# A Nanobody Against an Ascorbate-Specific EIIA Component

The binder covered a mixed surface on the ascorbate-specific PTS system EIIA component of *Thermococcus*. Helices contributed leucines and several polar side chains, while loops supplied a tyrosine, a histidine, an arginine and further aliphatic residues.

Target sequence: METICLEDIKTNVEVATWEESVKVAGEILYKNGKITKDYILGMIETIKKLGPYAVIAPGIALPHARPEDGALKVGISIVVLNNPINFGSPNDPVKVVIAFSAPDKTSHVQLLQELAKLLSDEEIRGKLANAKTPQEVVEIIESFKSERSEERN

Starting nanobody (VHH): QVQLVESGGGLVQAGGSLRLSCAASRRLSDFVFVAWFRQAPGKEREFVAKINLVFGGTTYGDSVKGRFTISRDNAEYLVYLQMDSLKPEDTAVYYCAAGLDLRSTSDEELWDYWGQGTQVTVSS

The two are predicted to dock like this:
Amino acid sequence: METICLEDIKTNVEVATWEESVKVAGEILYKNGKITKDYILGMIETIKKLGPYAVIAPGIALPHARPEDGALKVGISIVVLNNPINFGSPNDPVKVVIAFSAPDKTSHVQLLQELAKLLSDEEIRGKLANAKTPQEVVEIIESFKSERSEERN
Amino acid sequence: QVQLVESGGGLVQAGGSLRLSCAASRRLSDFVFVAWFRQAPGKEREFVAKINLVFGGTTYGDSVKGRFTISRDNAEYLVYLQMDSLKPEDTAVYYCAAGLDLRSTSDEELWDYWGQGTQVTVSS
């Protein structure tokens, strides 16, 4: 996973709906030059059409759109909600929304595989859901990456 | 360029079994999903089963649940469809599909690669 910066993260976010949570996550990517505004719309419309496909683990949603919908660069945003919300998934309620973008299909699949490694660990999901500051989120992710280096195994 | 090649189709009597294989020209880790669809003459293509290669898990169409099993090989190039308790209504061309995105669903939309299909015929 690429380096995650404080500007990629918002914590203590208050939203009433899943649509609002996706907009907050998408606006981070947009402000950071990773996507176009059409990509934000694409993420929301896809969930409306297909249902809550993006809620891939208890408490975690990974909204995204196709590269062609407006992905400019590889990017990740992380939104930690104060109160969890429902997307309509068996994995509800969602506490952490991680939007991502990739400009091509290969980068897209590689990013999903990296996110799967991070998010397969229930302890990591719990730590992210309870994070109070962007600094805590960065520390959780960097600690995970450090522990999984080939030299530490 | 990705290629998917199905094999294992044929003629079988009702109550019998077949195992279909989908051979991918790339490692399965290059995909998010692999799925089986089927199409009987004069009907729309129908979702059969999919396997999530990234987050794990399998999904089945209602008409095959409990009778069919999707799996992958250890060498990471083959996906199988084990078809047990076959019925005449299972007669169709079976297609392998691969998707690069979590949005690949039971609808045939949003699947990135398709095989050419293999015929399964179940006689009474």
């Amino acid at each position: 996973m690429e380096t995650i910066c404080l500007e990629d993260i918002k914590t203590n976010v208050e939203v009433a709906t899943w649509e609002e949570s996706v907009k907050v996550a998408g606006e981070i990517l947009y402000k950071n030059g990773k996507i176009t505004k059409d990509y934000i719309l694409g993420m929301i419309e896809t969930i409306k059409k297909l249902g809550p496909y993006a809620v891939i683990a208890p408490g975690i949603a990974l909204p995204h759109a196709r590269p062609e919908d407006g992905a400019l660069k590889v990017g990740i945003s992380i939104v930690v909600l104060n109160n969890p919300i429902n997307f309509g998934s068996p994995n509800d309620p969602v506490k952490v929304v991680i939007a991502f973008s990739a400009p091509d299909k290969t980068s897209h699949v590689q990013l999903l595989q990296e996110l799967a490694k991070l998010l397969s660990d229930e302890e990591i999901r719990g730590k992210l859901a309870n994070a109070k500051t962007p600094q805590e989120v960065v520390e959780i992710i960097e600690s995970f990456k450090s522990e999984r280096s080939e030299e530490r195994n | 360029q990705v290629q998917l090649v199905e094999s294992g189709g044929g003629l079988v009597q009702a109550g019998g079994s077949l195992r279909l294989s989908c051979a991918a020209s790339r490692r399965l880790s290059d995909f998010v999903f692999v799925a089986w669809f089927r199409q009987a003459p004069g009907k729309e293509r129908e979702f059969v089963a999919k396997i999530n290669l990234v987050f794990g898990g399998t999904t089945y169409g209602d008409s095959v649940k409990g009778r069919f099993t999707i799996s992958r090989d250890n060498a990471e190039y083959l996906v199988y469809l084990q078809m047990d308790s076959l019925k005449p209504e299972d007669t169709a061309v079976y297609y392998c599909a691969a998707g690069l995105d979590l949005r690949s669903t039971s609808d045939e939309e949003l699947w990135d690669y398709w095989g050419q299909g293999t015929q399964v015929t179940v006689s009474s």

None of these binders was made or assayed; all structures and binding effects were computed. Numbering is sequential along each chain and follows no antibody scheme. Every substitution was made in the binder, starting from the best design so far, called the template.

## CDR3 and its neighbors

Trial 1 combined p.Phe31Tyr and p.Arg103Ser. Phe31 grazed target Val109, while Arg103 lay against target Thr46, Leu50, Tyr53, Ala65 and the similarly charged Arg66. Were the pair adopted, the target was predicted to be held about equally tightly, so the template stayed. Ser103 kept only Tyr53, and relief of charge repulsion may have offset the lost packing.

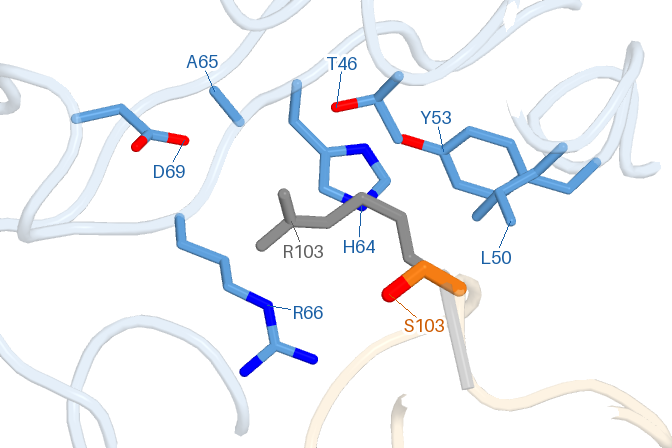
The p.Arg103Ser site, with the old side chain gray, the new one orange, and target residues including Tyr53 and Arg66 blue. These views use one predicted model apiece and draw its polar contacts as dashes; the text follows the consensus of the predictions, so the two can differ.

Trial 2 introduced p.Asp101Glu and p.Asp112Gly. Asp101 hydrogen-bonded to target His64 and His108, and Asp112 formed a salt bridge with target Lys105. Against the template, the variant lost heavily on predicted affinity. No reliable complex emerged, but glycine cannot form that bridge, and the longer glutamate may have misplaced its carboxylate.

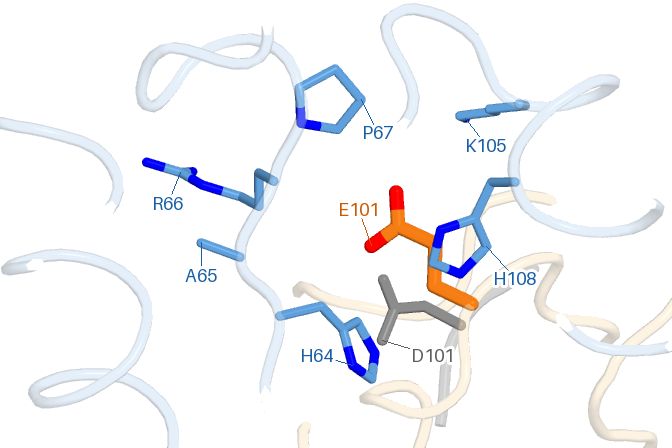
The p.Asp101Glu site with target His64, Lys105 and His108.

Trial 3 paired p.Leu102Trp with p.Arg103Phe. Leu102 touched target Tyr53, Ile56, His64 and Leu112, beside the patch covered by Arg103. The predicted call was that binding was essentially flat, and the template stood. The binder shifted, setting Trp102 against target Ile56, Leu112 and Ala116, while Phe103 covered much of the arginine's patch. New packing apparently balanced what was lost.

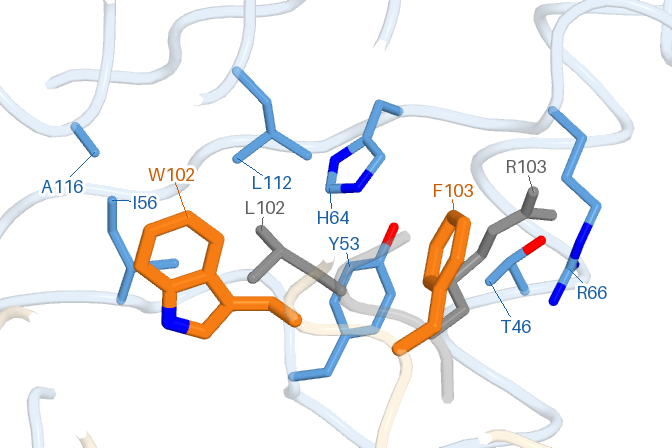
Substitutions p.Arg103Phe and p.Leu102Trp with target Tyr53, Ile56 and Leu112.

## Contacts across the CDR loops

Trial 4 comprised p.Phe31Tyr, p.Val54Ile, p.Asp101Asn and p.Leu110Asp. Val54 rested on target Leu112 and Gln113, Asp101 engaged the histidines, and Phe31 and Leu110 made only glancing contacts. With these substitutions, the modelled binder held the target far less firmly. Its placement was uncertain; loss of the charge on Asp101 was one possible cause.

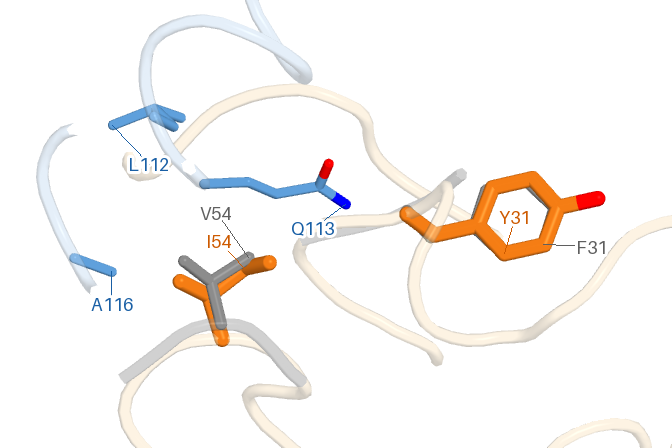
Substitutions p.Val54Ile and p.Phe31Tyr with target Leu112, Gln113 and Ala116.

Trial 5 made p.Ser29Leu, p.Leu100Gly and p.Asp101Phe. Ser29 and Leu100 formed backbone hydrogen bonds with target Gln113 and His108, respectively, and Asp101 bonded to the histidines. Were these adopted, the target was expected to be held much more weakly. No dependable structure resulted. Phenylalanine cannot reproduce aspartate's hydrogen bonds, and glycine may have loosened the loop.

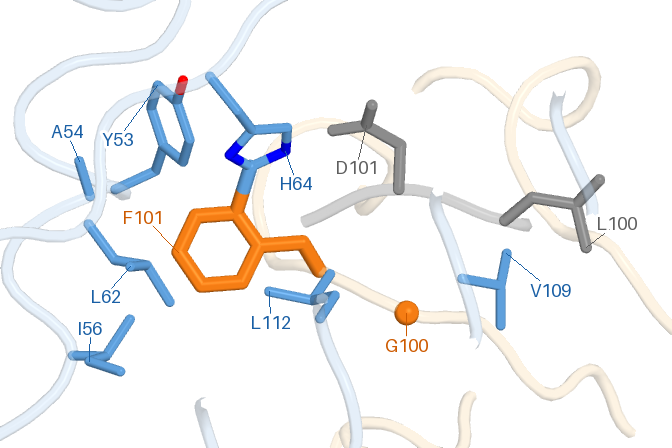
Substitutions p.Asp101Phe and p.Leu100Gly with target His64, Val109 and Leu112.

Trial 6 joined p.Val32Met, p.Asp101Ser and p.Arg103Phe. Val32 brushed target Val109 and Leu112, while Asp101 and Arg103 met the target's histidines and Tyr53 patch. The variant lost to the template by a wide margin on computed affinity, and its contacts could not be assigned. Phe103 had been tolerated in trial 3, which cast more suspicion on Ser101 or Met32.

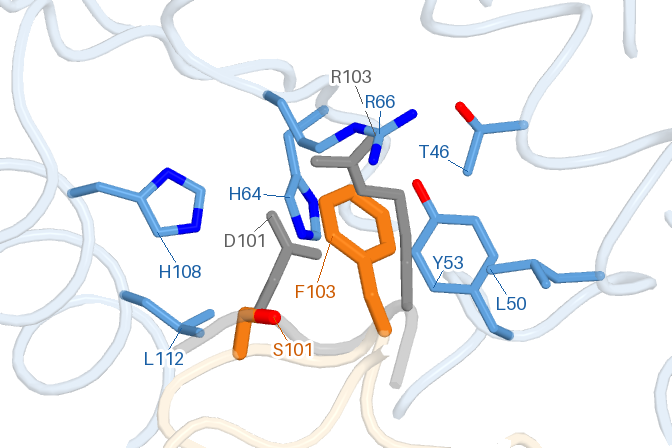
Substitutions p.Arg103Phe and p.Asp101Ser with target Tyr53, His64 and His108.

## CDR2 and the aliphatic patch

Trial 7 combined p.Asp30Asn, p.Val54Ala, p.Phe55Leu and p.Glu109Asp. Asp30 skimmed target Val109, Val54 met target Leu112 and Gln113, and Phe55 lay on target Ile56, Leu62 and Ala116. Binder Glu109 paired with target Lys49. The computed call was that binding was down. Ala54 scarcely reached the target, Leu55 lost Leu62, and the salt bridges to target Lys49 and Lys105 disappeared. The smaller side chains probably lacked reach.

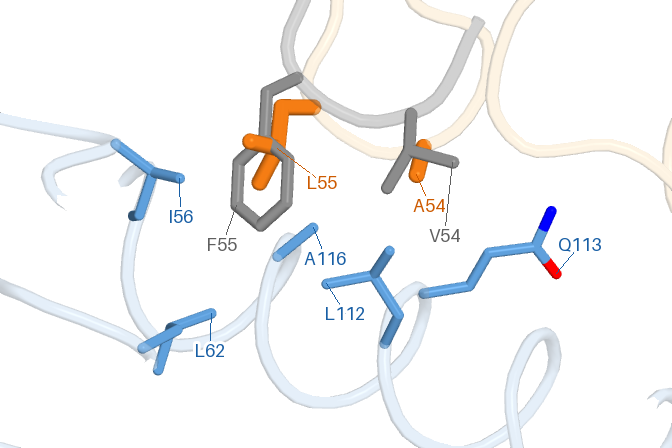
Substitutions p.Phe55Leu and p.Val54Ala with target Ile56, Leu62 and Leu112.

Trial 8 applied p.Asp30Tyr and p.Val54Gln to the residues that grazed target Val109 and rested on target Leu112 and Gln113. With them, the binder was predicted to hold the target about as firmly, and neither was kept. Gln54 retained Gln113 but lost Leu112. New contacts, of Phe55 with target Leu115 and Leu102 with target Leu62, may have compensated.

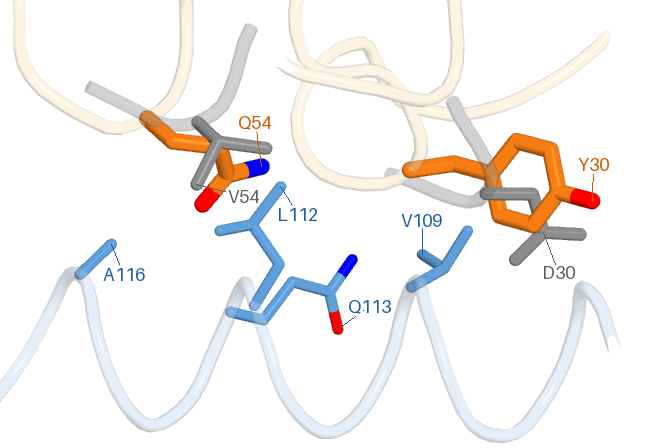
Substitutions p.Val54Gln and p.Asp30Tyr with target Val109, Leu112 and Gln113.

Trial 9 introduced p.Ser29Thr, p.Phe55Tyr, p.Leu100Thr and p.Asp101Glu. Phe55 occupied the aliphatic patch, and the others hydrogen-bonded to target Gln113 or the histidines. Were the set adopted, the predicted hold on the target would be far weaker. No trustworthy binding mode was found. Glu101, shared with trial 2, was a plausible cause, as was a tyrosine hydroxyl among nonpolar groups.

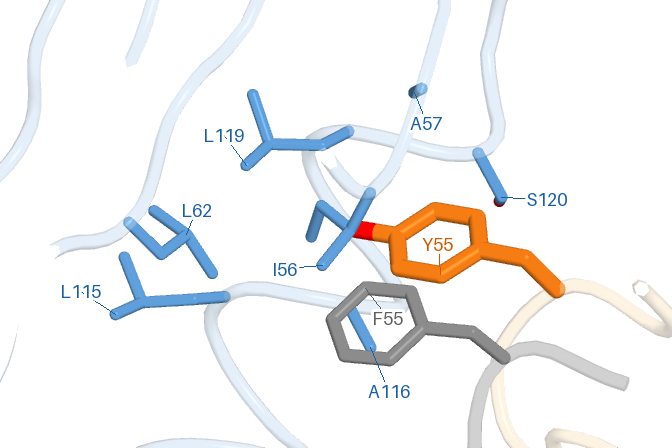
The p.Phe55Tyr site with target Ile56, Leu62 and Ala116.

## The CDR2 and CDR3 packing surfaces

Trial 10 made p.Phe55Val, p.Leu102Met and p.Arg103Trp, replacing residues that together covered target Leu50, Tyr53, Ile56 and their neighbors. Against the template, this variant lost greatly on predicted affinity. It could not be positioned reliably; reshaping these side chains together may have spoiled the fit.

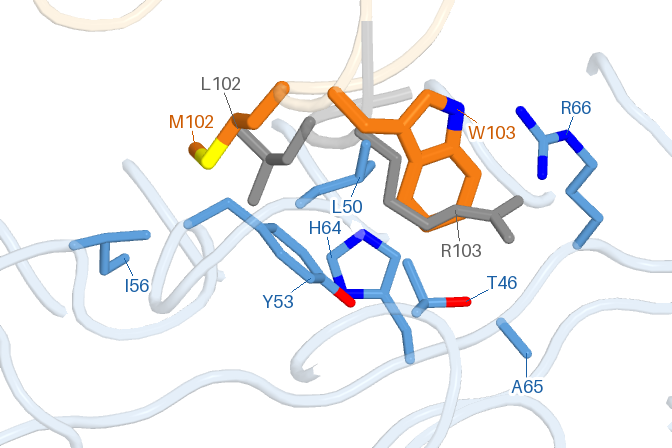
Substitutions p.Arg103Trp and p.Leu102Met with target Leu50, Tyr53 and Ile56.

Trial 11 combined p.Val54Leu, p.Arg103Lys and p.Ser106Thr. Val54 touched target Leu112 and Gln113, Arg103 lay beside target Arg66, and Ser106 had no persistent partner. The predicted call was that binding was up, and the variant became the template.

Leu54 kept valine's partners, and Thr106 stayed clear of the target. Lys103 lay along target Thr46, Leu50, Tyr53 and His64, no longer crowding Arg66, although Asp101 lost its bond to target His108. Fuller packing by leucine and reduced repulsion may both have helped, but neither was isolated.

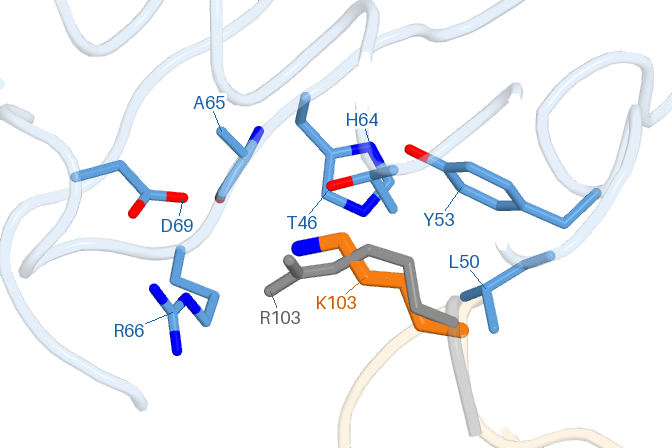
The p.Arg103Lys site with target Leu50, Tyr53, His64 and Arg66.

Trial 12 added p.Asp30Pro and p.Phe55Trp. Asp30 grazed target Val109 and Gln113, and Phe55 now contacted target Ile56, Leu62, Leu115 and Ala116. With this pair, the modelled binder held the target much less firmly. No credible complex was obtained. The indole may have been too bulky, or proline may have distorted CDR1.

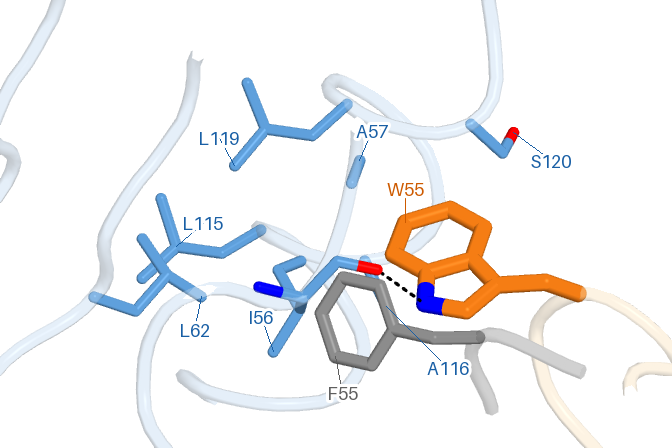
The p.Phe55Trp site with target Ile56, Leu62, Leu115 and Leu119.

## The rim and the Val109–Gln113 helix of the target

Trial 13 introduced p.Phe33Tyr and p.Thr105Gly. Neither old residue steadily touched the target in this template. Were both adopted, the target was predicted to be held more tightly, and both were carried forward. The new residues made no lasting contact either, but Asp101 regained its bond to target His108, suggesting an indirect adjustment of CDR3.

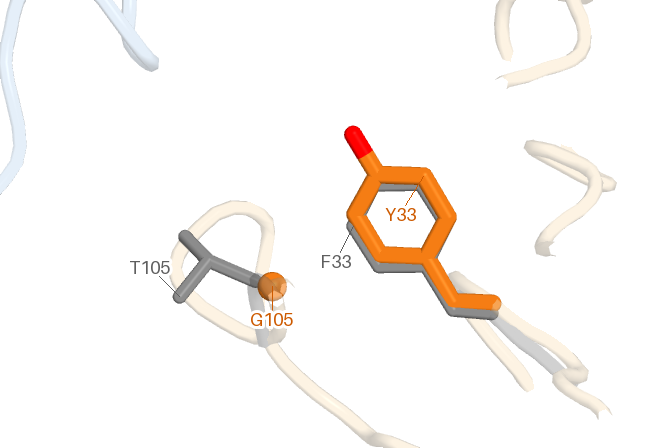
The p.Thr105Gly and p.Phe33Tyr sites, with no target residue near enough to draw.

Trial 14 paired p.Asp30Glu with p.Leu100Phe. Asp30 brushed target Val109 and Gln113, while Leu100 rested on target Lys105 and Val109 and made a backbone hydrogen bond with His108. Against the template, the variant lost on predicted affinity. Glu30 remained peripheral, and Phe100 kept the packing but lost the hydrogen bond, perhaps because its ring displaced the backbone.

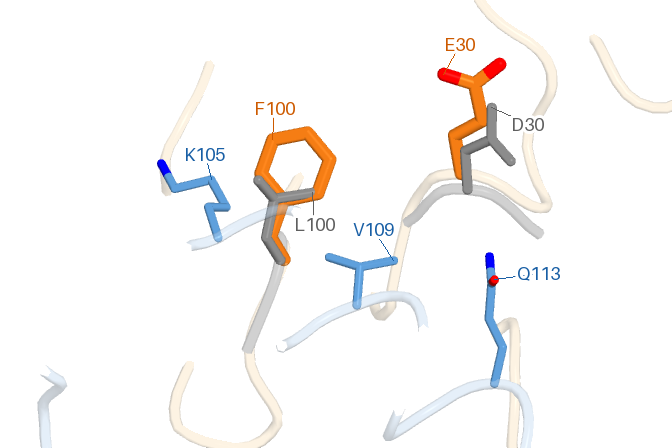
Substitutions p.Leu100Phe and p.Asp30Glu with target Lys105, Val109 and Gln113.

Trial 15 comprised p.Val34Met, p.Leu53Thr, p.Thr58Ile and p.Glu108Pro, all at positions without a stable target partner. The computed call was that binding was up, and all four entered the template. No new contacts explained the result, though altered loop support or stiffness was conceivable.

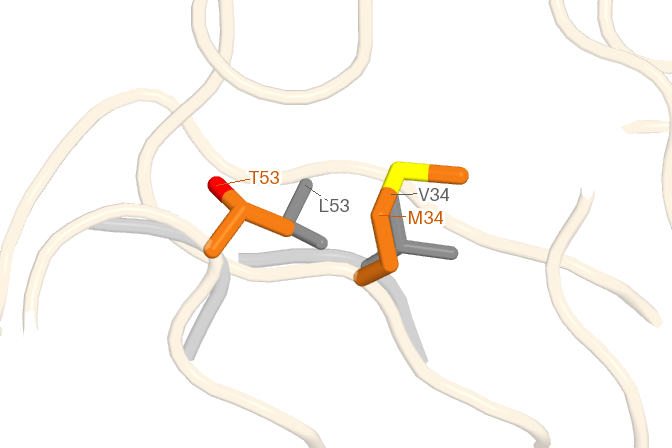
The p.Val34Met and p.Leu53Thr sites, with no target residue within drawing range.

Trial 16 made p.Asp30Gln and p.Leu54Gln. Asp30 skimmed target Val109 and Gln113, and Leu54 lay against target Leu112 and Gln113. With these substitutions, the binder was predicted to hold the target far less firmly. Gln30 grazed only Val109, and Gln54 lost Leu112. Glutamine had been tolerated at position 54 in trial 8, so replacing leucine may have cost more than replacing valine, or the different neighbors and residue 30 may have mattered.

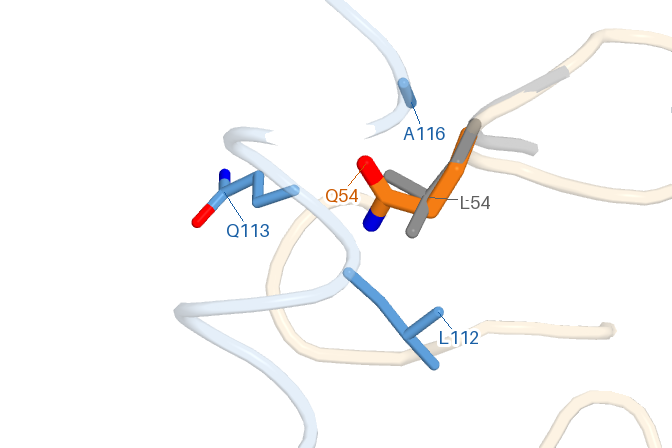
The p.Leu54Gln site with target Leu112, Gln113 and Ala116.

## The whole interface

The best design was the template from trial 15, which also carried the substitutions of trials 11 and 13. It was predicted to bind far better than the starting nanobody, and its interface was modelled with confidence.

Final sequence: QVQLVESGGGLVQAGGSLRLSCAASRRLSDFVYMAWFRQAPGKEREFVAKINTLFGGITYGDSVKGRFTISRDNAEYLVYLQMDSLKPEDTAVYYCAAGLDLKSGTDPELWDYWGQGTQVTVSS

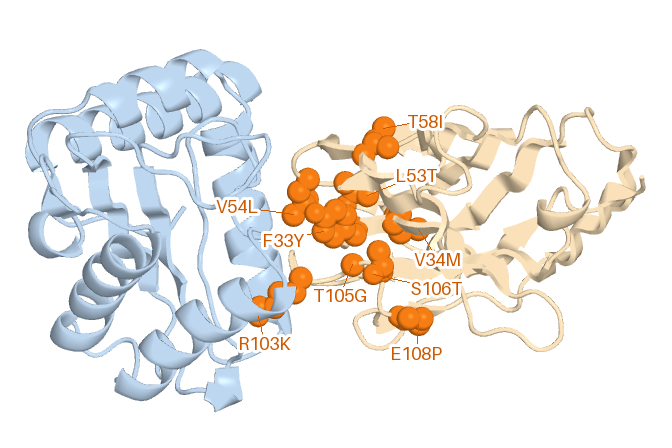
The final complex, with the target pale blue, the binder pale orange, and side chains that differ from the start as orange spheres.

The predictions favored a hydrophobic center: binder Leu54 against target Leu112 and Gln113, Phe55 among target Ile56, Leu62, Leu115, Ala116 and Leu119, and Leu102 between target Tyr53 and Leu112. At binder position 103, serine and phenylalanine were tolerated in some combinations, but the favored design used lysine, which covered target Leu50 and Tyr53 without crowding Arg66.

They also favored retaining the polar contacts: binder Asp101 with target His64, binder Asp112 with target Lys105, and the backbone hydrogen bonds of binder Ser29 and Leu100 with target Gln113 and His108. Further predicted gains came from residues outside direct contact.

The predictions argued most consistently against replacing Asp101, since every variant that did so fared far worse. Replacing Phe55 or Leu100, or exchanging Leu54 for glutamine, also accompanied weaker predicted binding. Because no substitution was tried alone, each of these preferences remained an inference.